User: The target is a BppU N-terminal domain-containing protein from Bacillales: MTARNQNFVMYAGDTVEIEVPVANTDLTGVTIKWAMKRSVKGDNTLYRETPSGIEITDAAAGIFMIKLESIDTKDLIGSFYHEAELMDAIGNVSTIMTGTITIKPSGV

The starting antibody Fv, numbered sequentially along its heavy (HC) and light (LC) chains, is: VH: QVQLVQSGAEVKKPGASVKLSCKASGYTSTNYQIHWVRQAPGQSLEWLGWIELDDGETQYSQKFQDRVTITRDTSARTSYMELSSLRSGDTAVYFCARNLAYSVNGPLLYWGKGTLVTVSS VL: DIQMTQSPDSLAVSLGERATINCKSSQSVQEDDNKNNDLAWYQQKPGQPPKVLIYWASGRLSGVPDRFSASGSGTDFTLTISSLQAADVAVYYCHQMDDSPATFGQGTKVEIK

The predicted pose of the binder on its target:
């Protein structure tokens, strides 16, 4: 399965629920891991995995949700690399998403 | 589990207004658009406009911008569409649909069942 | 506004045969930065809302039969039903989400020959 590039923008300190589509994939019984980094080879700035901060909201349509809390991003600004990987019920692992997250400064 | 629940059928006279509602449910933020799309009997789909549920930003079809108003109640996760100065050509099924939260240019994945509006003398 | 033109307007195909629907946009619906094509295909049966089959030009929802496939890029797109079944009798729409207003094609009615 080929990873799709997905970019999104948020404000620092917002509570966000980001809906991510995965084409051609039923998400029943999968594990999803997601990380956000300053650079592709850097350490994780944020990490999420099912069921903690990643929820499969519509397995048949291939939709999962990334949940970020205010505390996770309140002191972050700028451009970040992010990626997600899927592990299916029999243990096969594939990268399903890569891209950029831009965190804009909040006035508060 | 995302569902869009639309208000019930309406019968109106020419010159009246109608206000329809669309309530979204499920595990989602409010940073997505609710689109309104109608279909007259035997006709193609016709886009009316959208509202971004979180901040209330709207875009309208140029054809309808003088008669349509789309609003929202973010806490109720509900969009409303009001069409004024009704005429018989406005008889149609009116659908609401939403895209995906924070996802760039995603499809209208979730659709309501539609609300029939009949405009007759 | 981006104009979406489907061809043909109607199509009669024998059961088990291939059905092909074309969609052309008046300008590119490909995103500059990630190269995704912001085009979806919908199926609509009488009395029902449209149902998404394909998004981003070629991404099939997992609940959609694999006899449905789609391809294309930029301005030219194709939906294919490889072996038509009775359940596939419907009207099919292409739809672009790259630029506002989000526009639909006129629809293609698919029937059994």
């Amino acid at each position: 399965m080929t990873a799709r590039n997905q970019n999104f923008v948020m404000y620092a300190g917002d509570t966000v629920e980001i809906e991510v589509p995965v084409a051609n994939t039923d998400l029943t019984g999968v594990t999803i891991k997601w990380a956000m980094k300053r650079s592709v080879k850097g350490d994780n700035t944020l990490y999420r995995e099912t069921p903690s901060g990643i929820e499969i909201t519509d397995a048949a349509a291939g939709i999962f949700m990334i949940k970020l809390e205010s505390i996770d991003t309140k002191d972050l600004i700028g451009s970040f690399y992010h990626e997600a990987e899927l592990m299916d019920a029999i243990g096969n692992v594939s990268t399903i998403m890569t891209g950029t997250i831009t965190i804009k400064p909040s006035g508060v | 589990q995302v569902q869009l629940v639309q208000s019930g059928a309406e019968v109106k006279k020419p010159g009246a207004s109608v206000k329809l509602s669309c309530k979204a449910s499920g595990y989602t933020s409010t940073n997505y658009q609710i689109h309104w799309v109608r279909q007259a009997p035997g006709q193609s789909l016709e886009w009316l406009g959208w509202i971004e549920l979180d901040d209330g930003e709207t875009q309208y079809s140029q054809k309808f911008q003088d008669r349509v108003t789309i609003t929202r109640d973010t806490s109720a996760r509900t969009s409303y569409m009001e069409l004024s100065s009704l005429r018989s050509g406005d008889t149609a099924v009116y659908f609401c649909a939403r895209n995906l939260a924070y996802s760039v240019n995603g499809p209208l994945l979730y659709w309501g069942k539609g609300t029939l509006v009949t405009v007759s003398s | 506004d981006i104009q979406m033109t489907q061809s043909p307007d109607s199509l009669a195909v024998s059961l088990g045969e291939r059905a092909t629907i074309n969609c052309k946009s008046s300008q590119s619906v490909q995103e500059d930065d990630n190269k995704n094509n912001d085009l979806a295909w919908y199926q609509q049966k009488p009395g029902q809302p449209p149902k998404v089959l394909i998004y981003w030009a070629s991404g099939r929802l997992s609940g959609v039969p694999d006899r449905f496939s789609a391809s294309g890029s930029g301005t030219d797109f194709t939906l294919t039903i490889s072996s038509l079944q009775a359940a596939d009798v419907a009207v099919y729409y292409c739809h672009q989400m790259d630029d506002s207003p989000a526009t639909f094609g006129q629809g293609t009615k698919v029937e059994i020959k």

Expert: All structures and binding effects here are computed predictions, not laboratory measurements.

User: Does editing LC tyrosine 55 to leucine hurt binding?

Expert: Yes, predicted binding suffers greatly. This framework tyrosine lies against target Pro21 and Ala23 and hydrogen-bonds to the Ala23 backbone. Leucine keeps only Pro21, probably because it lacks the reach and the hydroxyl. HC Ser29 and Tyr110 also lose their bonds to target Glu17 and Asp58.

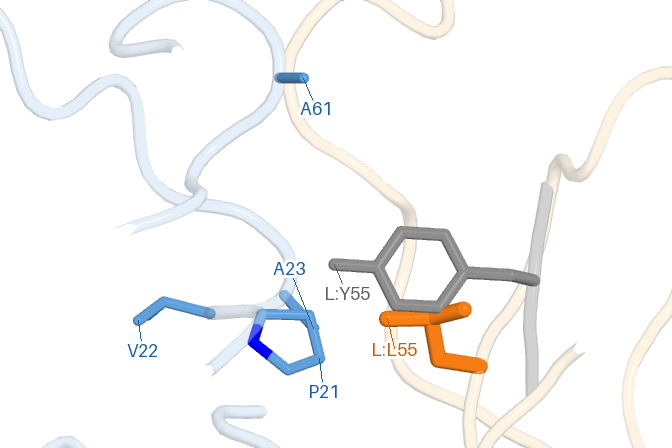
LC tyrosine 55 (gray) to leucine (orange), with target Pro21, Val22, Ala23 and Ala61 in blue. Only one of the repeated predictions is pictured each time, with dashes for its possible hydrogen bonds; the text goes by what most predictions agree on, which may be fewer bonds.

User: Up, down or flat: how does HC arginine 98 to glycine affect binding?

Expert: Down sharply, in the prediction. Arg98, in CDR-H3, forms a salt bridge with target Glu19, and the glycine variant cannot be placed reliably on the target. Losing the charge pair is a likely cause, though glycine may also loosen the loop.

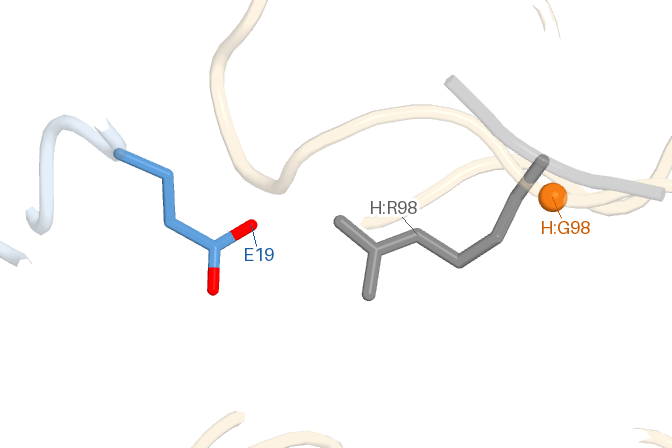
HC arginine 98 to glycine, with target Glu19.

User: Would HC tyrosine 102 to aspartate outcompete the best design so far?

Expert: No, it is expected to lose badly. This CDR-H3 ring covers target Val16, Glu17 and Ile18. With aspartate, the binding pose is uncertain. A small acid presumably suits neither the hydrophobic residues nor the glutamate.

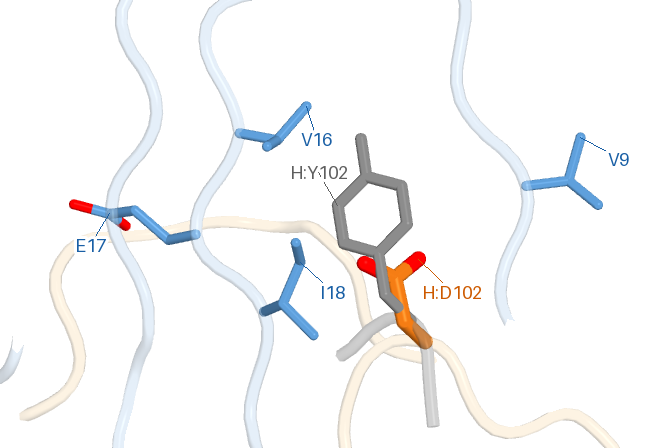
HC tyrosine 102 to aspartate, overlaid on the earlier pose, with target Val9, Val16, Glu17 and Ile18.

User: Does the LC leucine 61 to tyrosine variant bind more tightly?

Expert: No, modelled binding is weaker. Both residues touch target Ala61 from CDR-L2, so the ring finds no new partner. Meanwhile, HC Ser29 stops resting against target Glu17 and HC Tyr110 loses its bond to target Asp58, suggesting that the bulk shifts the fit.

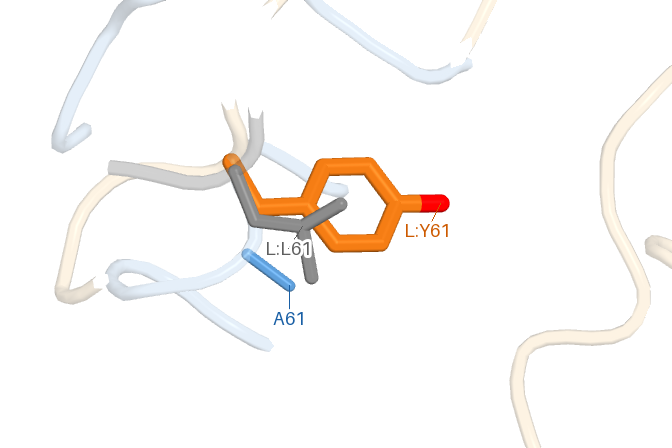
LC leucine 61 to tyrosine, with target Ala61.

User: How does HC serine 103 to lysine alter the interaction?

Expert: The predicted interaction is diminished. Ser103, in CDR-H3, hydrogen-bonds to the backbone of target Glu19, whereas lysine only grazes Glu19 and Gln6. LC Asn34 and Trp56 also lose packing along target Arg4 to Gln6. The long side chain may be hard to accommodate.

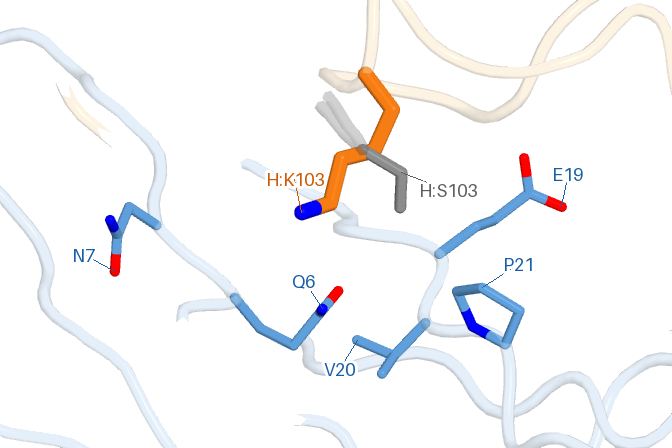
HC serine 103 to lysine, with target Gln6, Asn7 and Glu19 to Pro21.

User: Does HC valine 104 to tyrosine hurt binding?

Expert: No, predicted binding is essentially unchanged. This CDR-H3 valine only brushes target Asn7, and tyrosine finds no lasting partner, so there seems little to lose or gain. Valine stays.

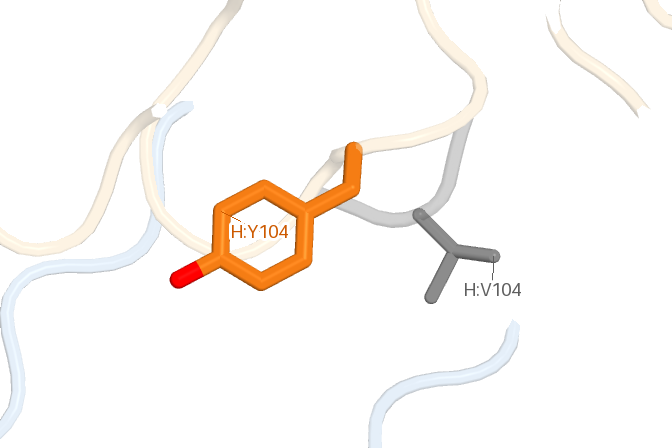
HC valine 104 to tyrosine, with the earlier binder overlaid on the new pose.

User: Would LC arginine 60 to isoleucine outcompete the best design so far?

Expert: Plausibly not; they are modelled as evenly matched. Either residue hydrogen-bonds to target Asn24 through the CDR-L2 backbone, which probably explains the tolerance. The starting design remains the best design so far.

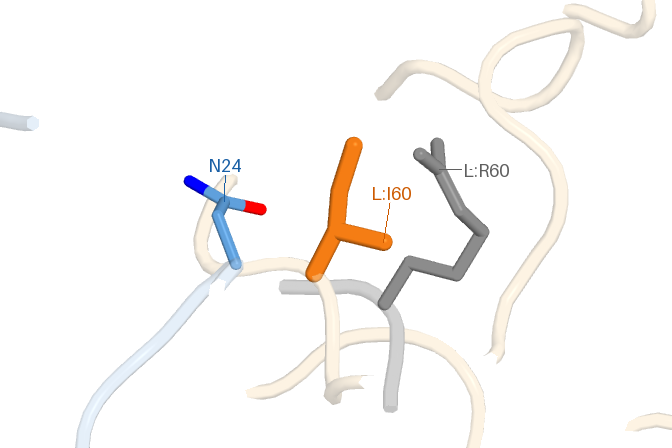
LC arginine 60 to isoleucine, with target Asn24.

User: Does the HC proline 107 to phenylalanine variant bind more tightly?

Expert: Yes, it is predicted to. Proline has no stable contact from this CDR-H3 position, but phenylalanine reaches target Pro21. Aromatic rings pack well against proline, which plausibly outweighs the lost contact between LC Trp56 and target Arg4. This edit is carried forward.

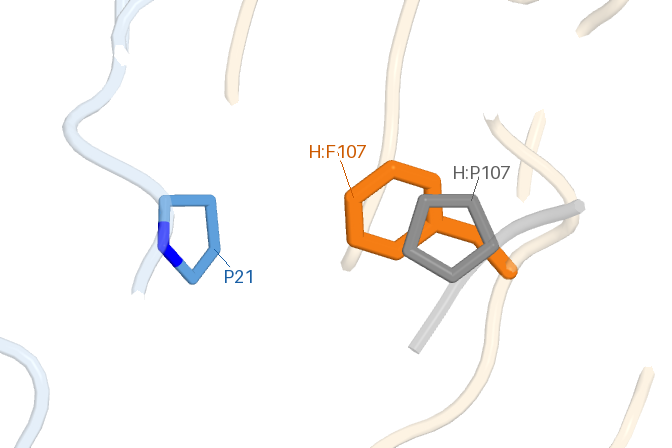
HC proline 107 to phenylalanine, with target Pro21.

User: How does adding LC glycine 59 to aspartate alter the interaction?

Expert: The computed interaction is enhanced. Glycine, in CDR-L2, hardly reaches target Ala23, while aspartate sits against it and forms a salt bridge with target Arg4. LC Asn34 also gains hydrogen bonds to target Asn5 and Asn7, so the charge pair may steady the target's N-terminal loop. Asp59 joins HC Phe107 in the best design so far.

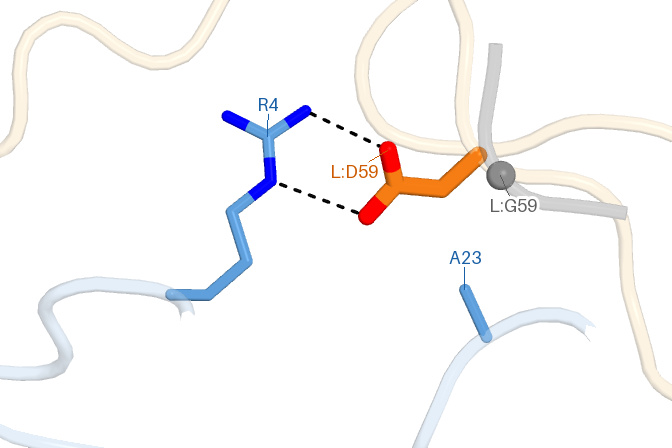
LC glycine 59 to aspartate, with target Arg4 and Ala23.

User: Does HC leucine 100 to lysine hurt binding?

Expert: Yes, severely, according to the prediction. Leu100, in CDR-H3, nestles among target Glu19, Pro21 and Ile63. Lysine keeps Glu19 but leaves the hydrophobic pair for a salt bridge with target Glu17. HC Ala101 loses its backbone hydrogen bonds to Glu19, and HC Tyr27 its packing there. The new charge pair apparently cannot repay these losses.

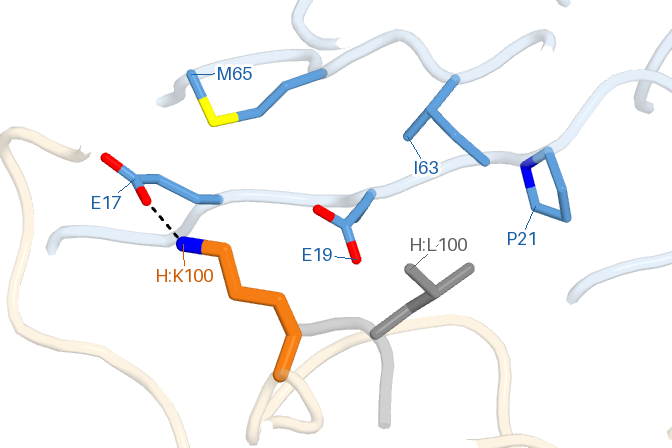
HC leucine 100 to lysine, with target Glu17, Glu19, Pro21, Ile63 and Met65.

User: Up, down or flat: what does LC arginine 60 to lysine do?

Expert: Flat, as modelled. In the current design, the arginine side chain also hydrogen-bonds to target Asn24. Lysine loses that bond but keeps the one between the backbones. As in the isoleucine step, the main chain seems to be what matters. Arginine stays.

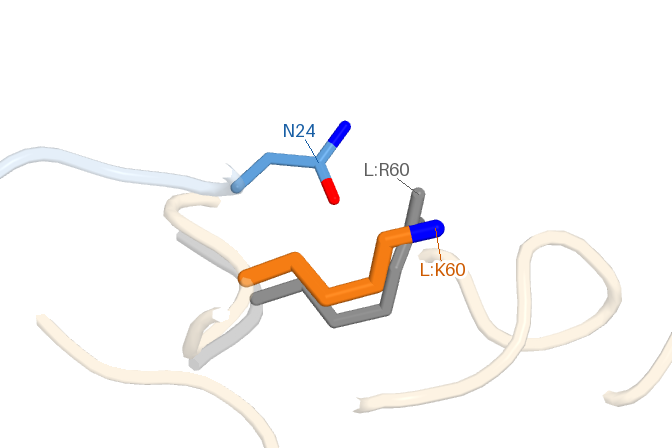
LC arginine 60 to lysine, with target Asn24.

User: Would LC alanine 57 to glycine outcompete the best design so far?

Expert: Plausibly not; predicted binding is about equal. Neither residue holds a target contact from this CDR-L2 position, so the methyl group appears dispensable. The edit is not kept.

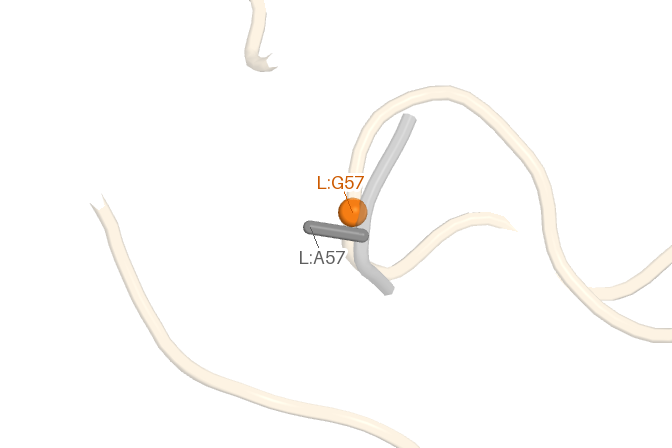
LC alanine 57 to glycine.

User: Does the LC glutamate 31 to aspartate variant bind more tightly?

Expert: No, computed binding is essentially unchanged. Neither acid steadily engages the target, but their CDR-L1 neighbours rearrange. LC Asn34 loses its hydrogen bonds to target Asn5 and Asn7, while LC Asp33 bonds to Asn7 and LC Asn36 to the Asn5 backbone. These changes may cancel, and glutamate stays.

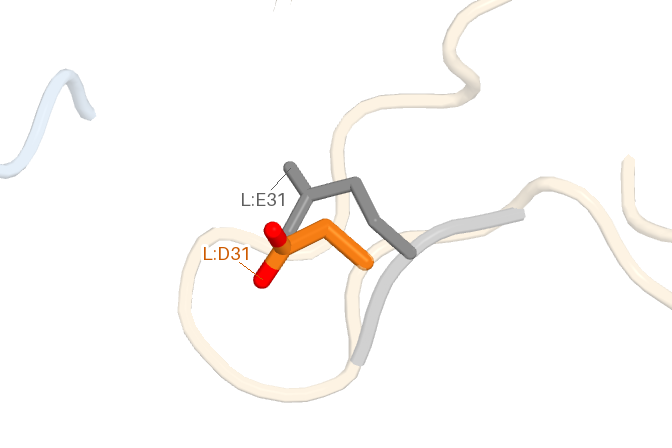
LC glutamate 31 to aspartate.

User: How does HC leucine 109 to phenylalanine alter the interaction?

Expert: It leaves the predicted strength about the same. This CDR-H3 leucine touches target Ile63, and phenylalanine adds target Pro21, but HC Phe107 loses Pro21, as though the rings compete for it. HC Tyr110 gains contact with Ile63, and LC Asn36 gains a hydrogen bond to the target's N-terminal loop as LC Asn34 loses bonds there. Leucine stays.

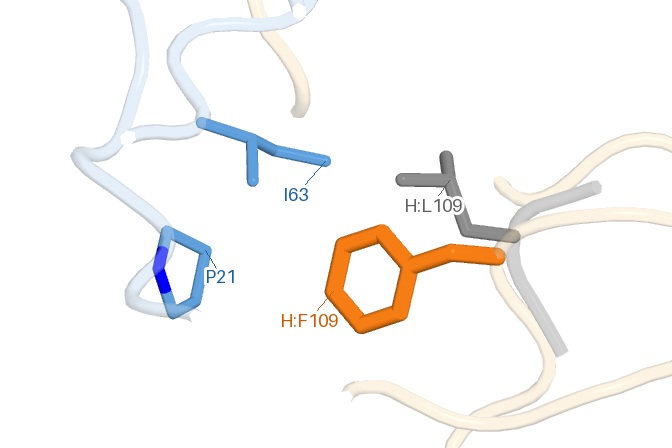
HC leucine 109 to phenylalanine, with target Pro21 and Ile63.

User: Does HC asparagine 105 to serine hurt binding?

Expert: No, expected binding hardly moves. Neither small polar residue makes a persistent target contact from this part of CDR-H3, which likely explains the result. Asparagine stays.

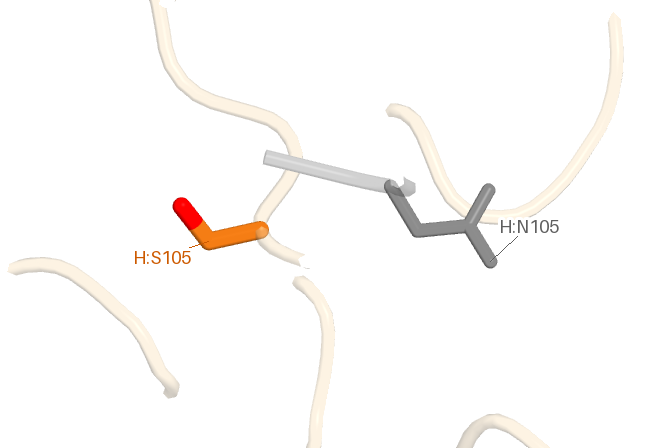
HC asparagine 105 to serine, with the earlier binder overlaid on the new pose.

User: Which design is best overall?

Expert: The one combining HC proline 107 to phenylalanine with LC glycine 59 to aspartate. It is predicted to bind far better than the start, with a confidently modelled interface.

Its sequence is: VH: QVQLVQSGAEVKKPGASVKLSCKASGYTSTNYQIHWVRQAPGQSLEWLGWIELDDGETQYSQKFQDRVTITRDTSARTSYMELSSLRSGDTAVYFCARNLAYSVNGFLLYWGKGTLVTVSS VL: DIQMTQSPDSLAVSLGERATINCKSSQSVQEDDNKNNDLAWYQQKPGQPPKVLIYWASDRLSGVPDRFSASGSGTDFTLTISSLQAADVAVYYCHQMDDSPATFGQGTKVEIK

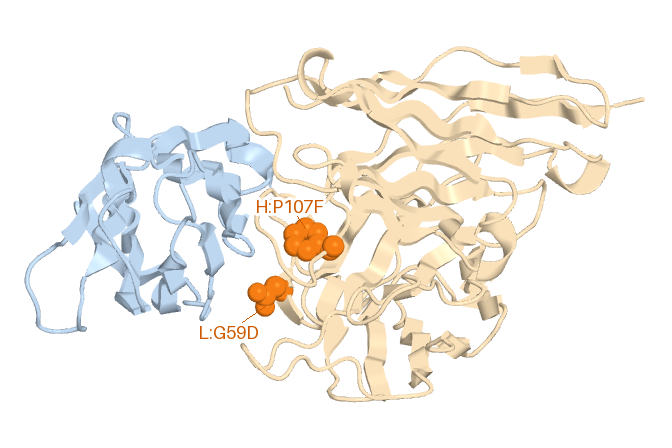
The final complex, with the target pale blue, the binder pale orange, and HC Phe107 and LC Asp59 as orange spheres.

User: What does this target want from a binder?

Expert: The predictions favor hydrophobic and aromatic cover around target Pro21 and Ile63, supplied by HC Leu100, Phe107 and Leu109 and LC Tyr55 and Trp56, with HC Tyr102 over target Val16 and Ile18. They also favor well-placed opposite charges: HC Arg98 against target Glu19, and LC Asp59 against target Arg4. Backbone hydrogen bonds from HC Ala101 to target Glu19 and from LC Arg60 to target Asn24 round out the fit.

They disfavor removing HC Arg98, replacing the ring of LC Tyr55 with leucine, putting charge at HC 100 or 102, and bulky substitutes such as lysine at HC 103 or tyrosine at LC 61. Edits that only trade contacts, or whose side chains never reach the target, offer little predicted gain. The better prospects are underused positions where a new side chain can reach a complementary partner while the central contacts stay intact.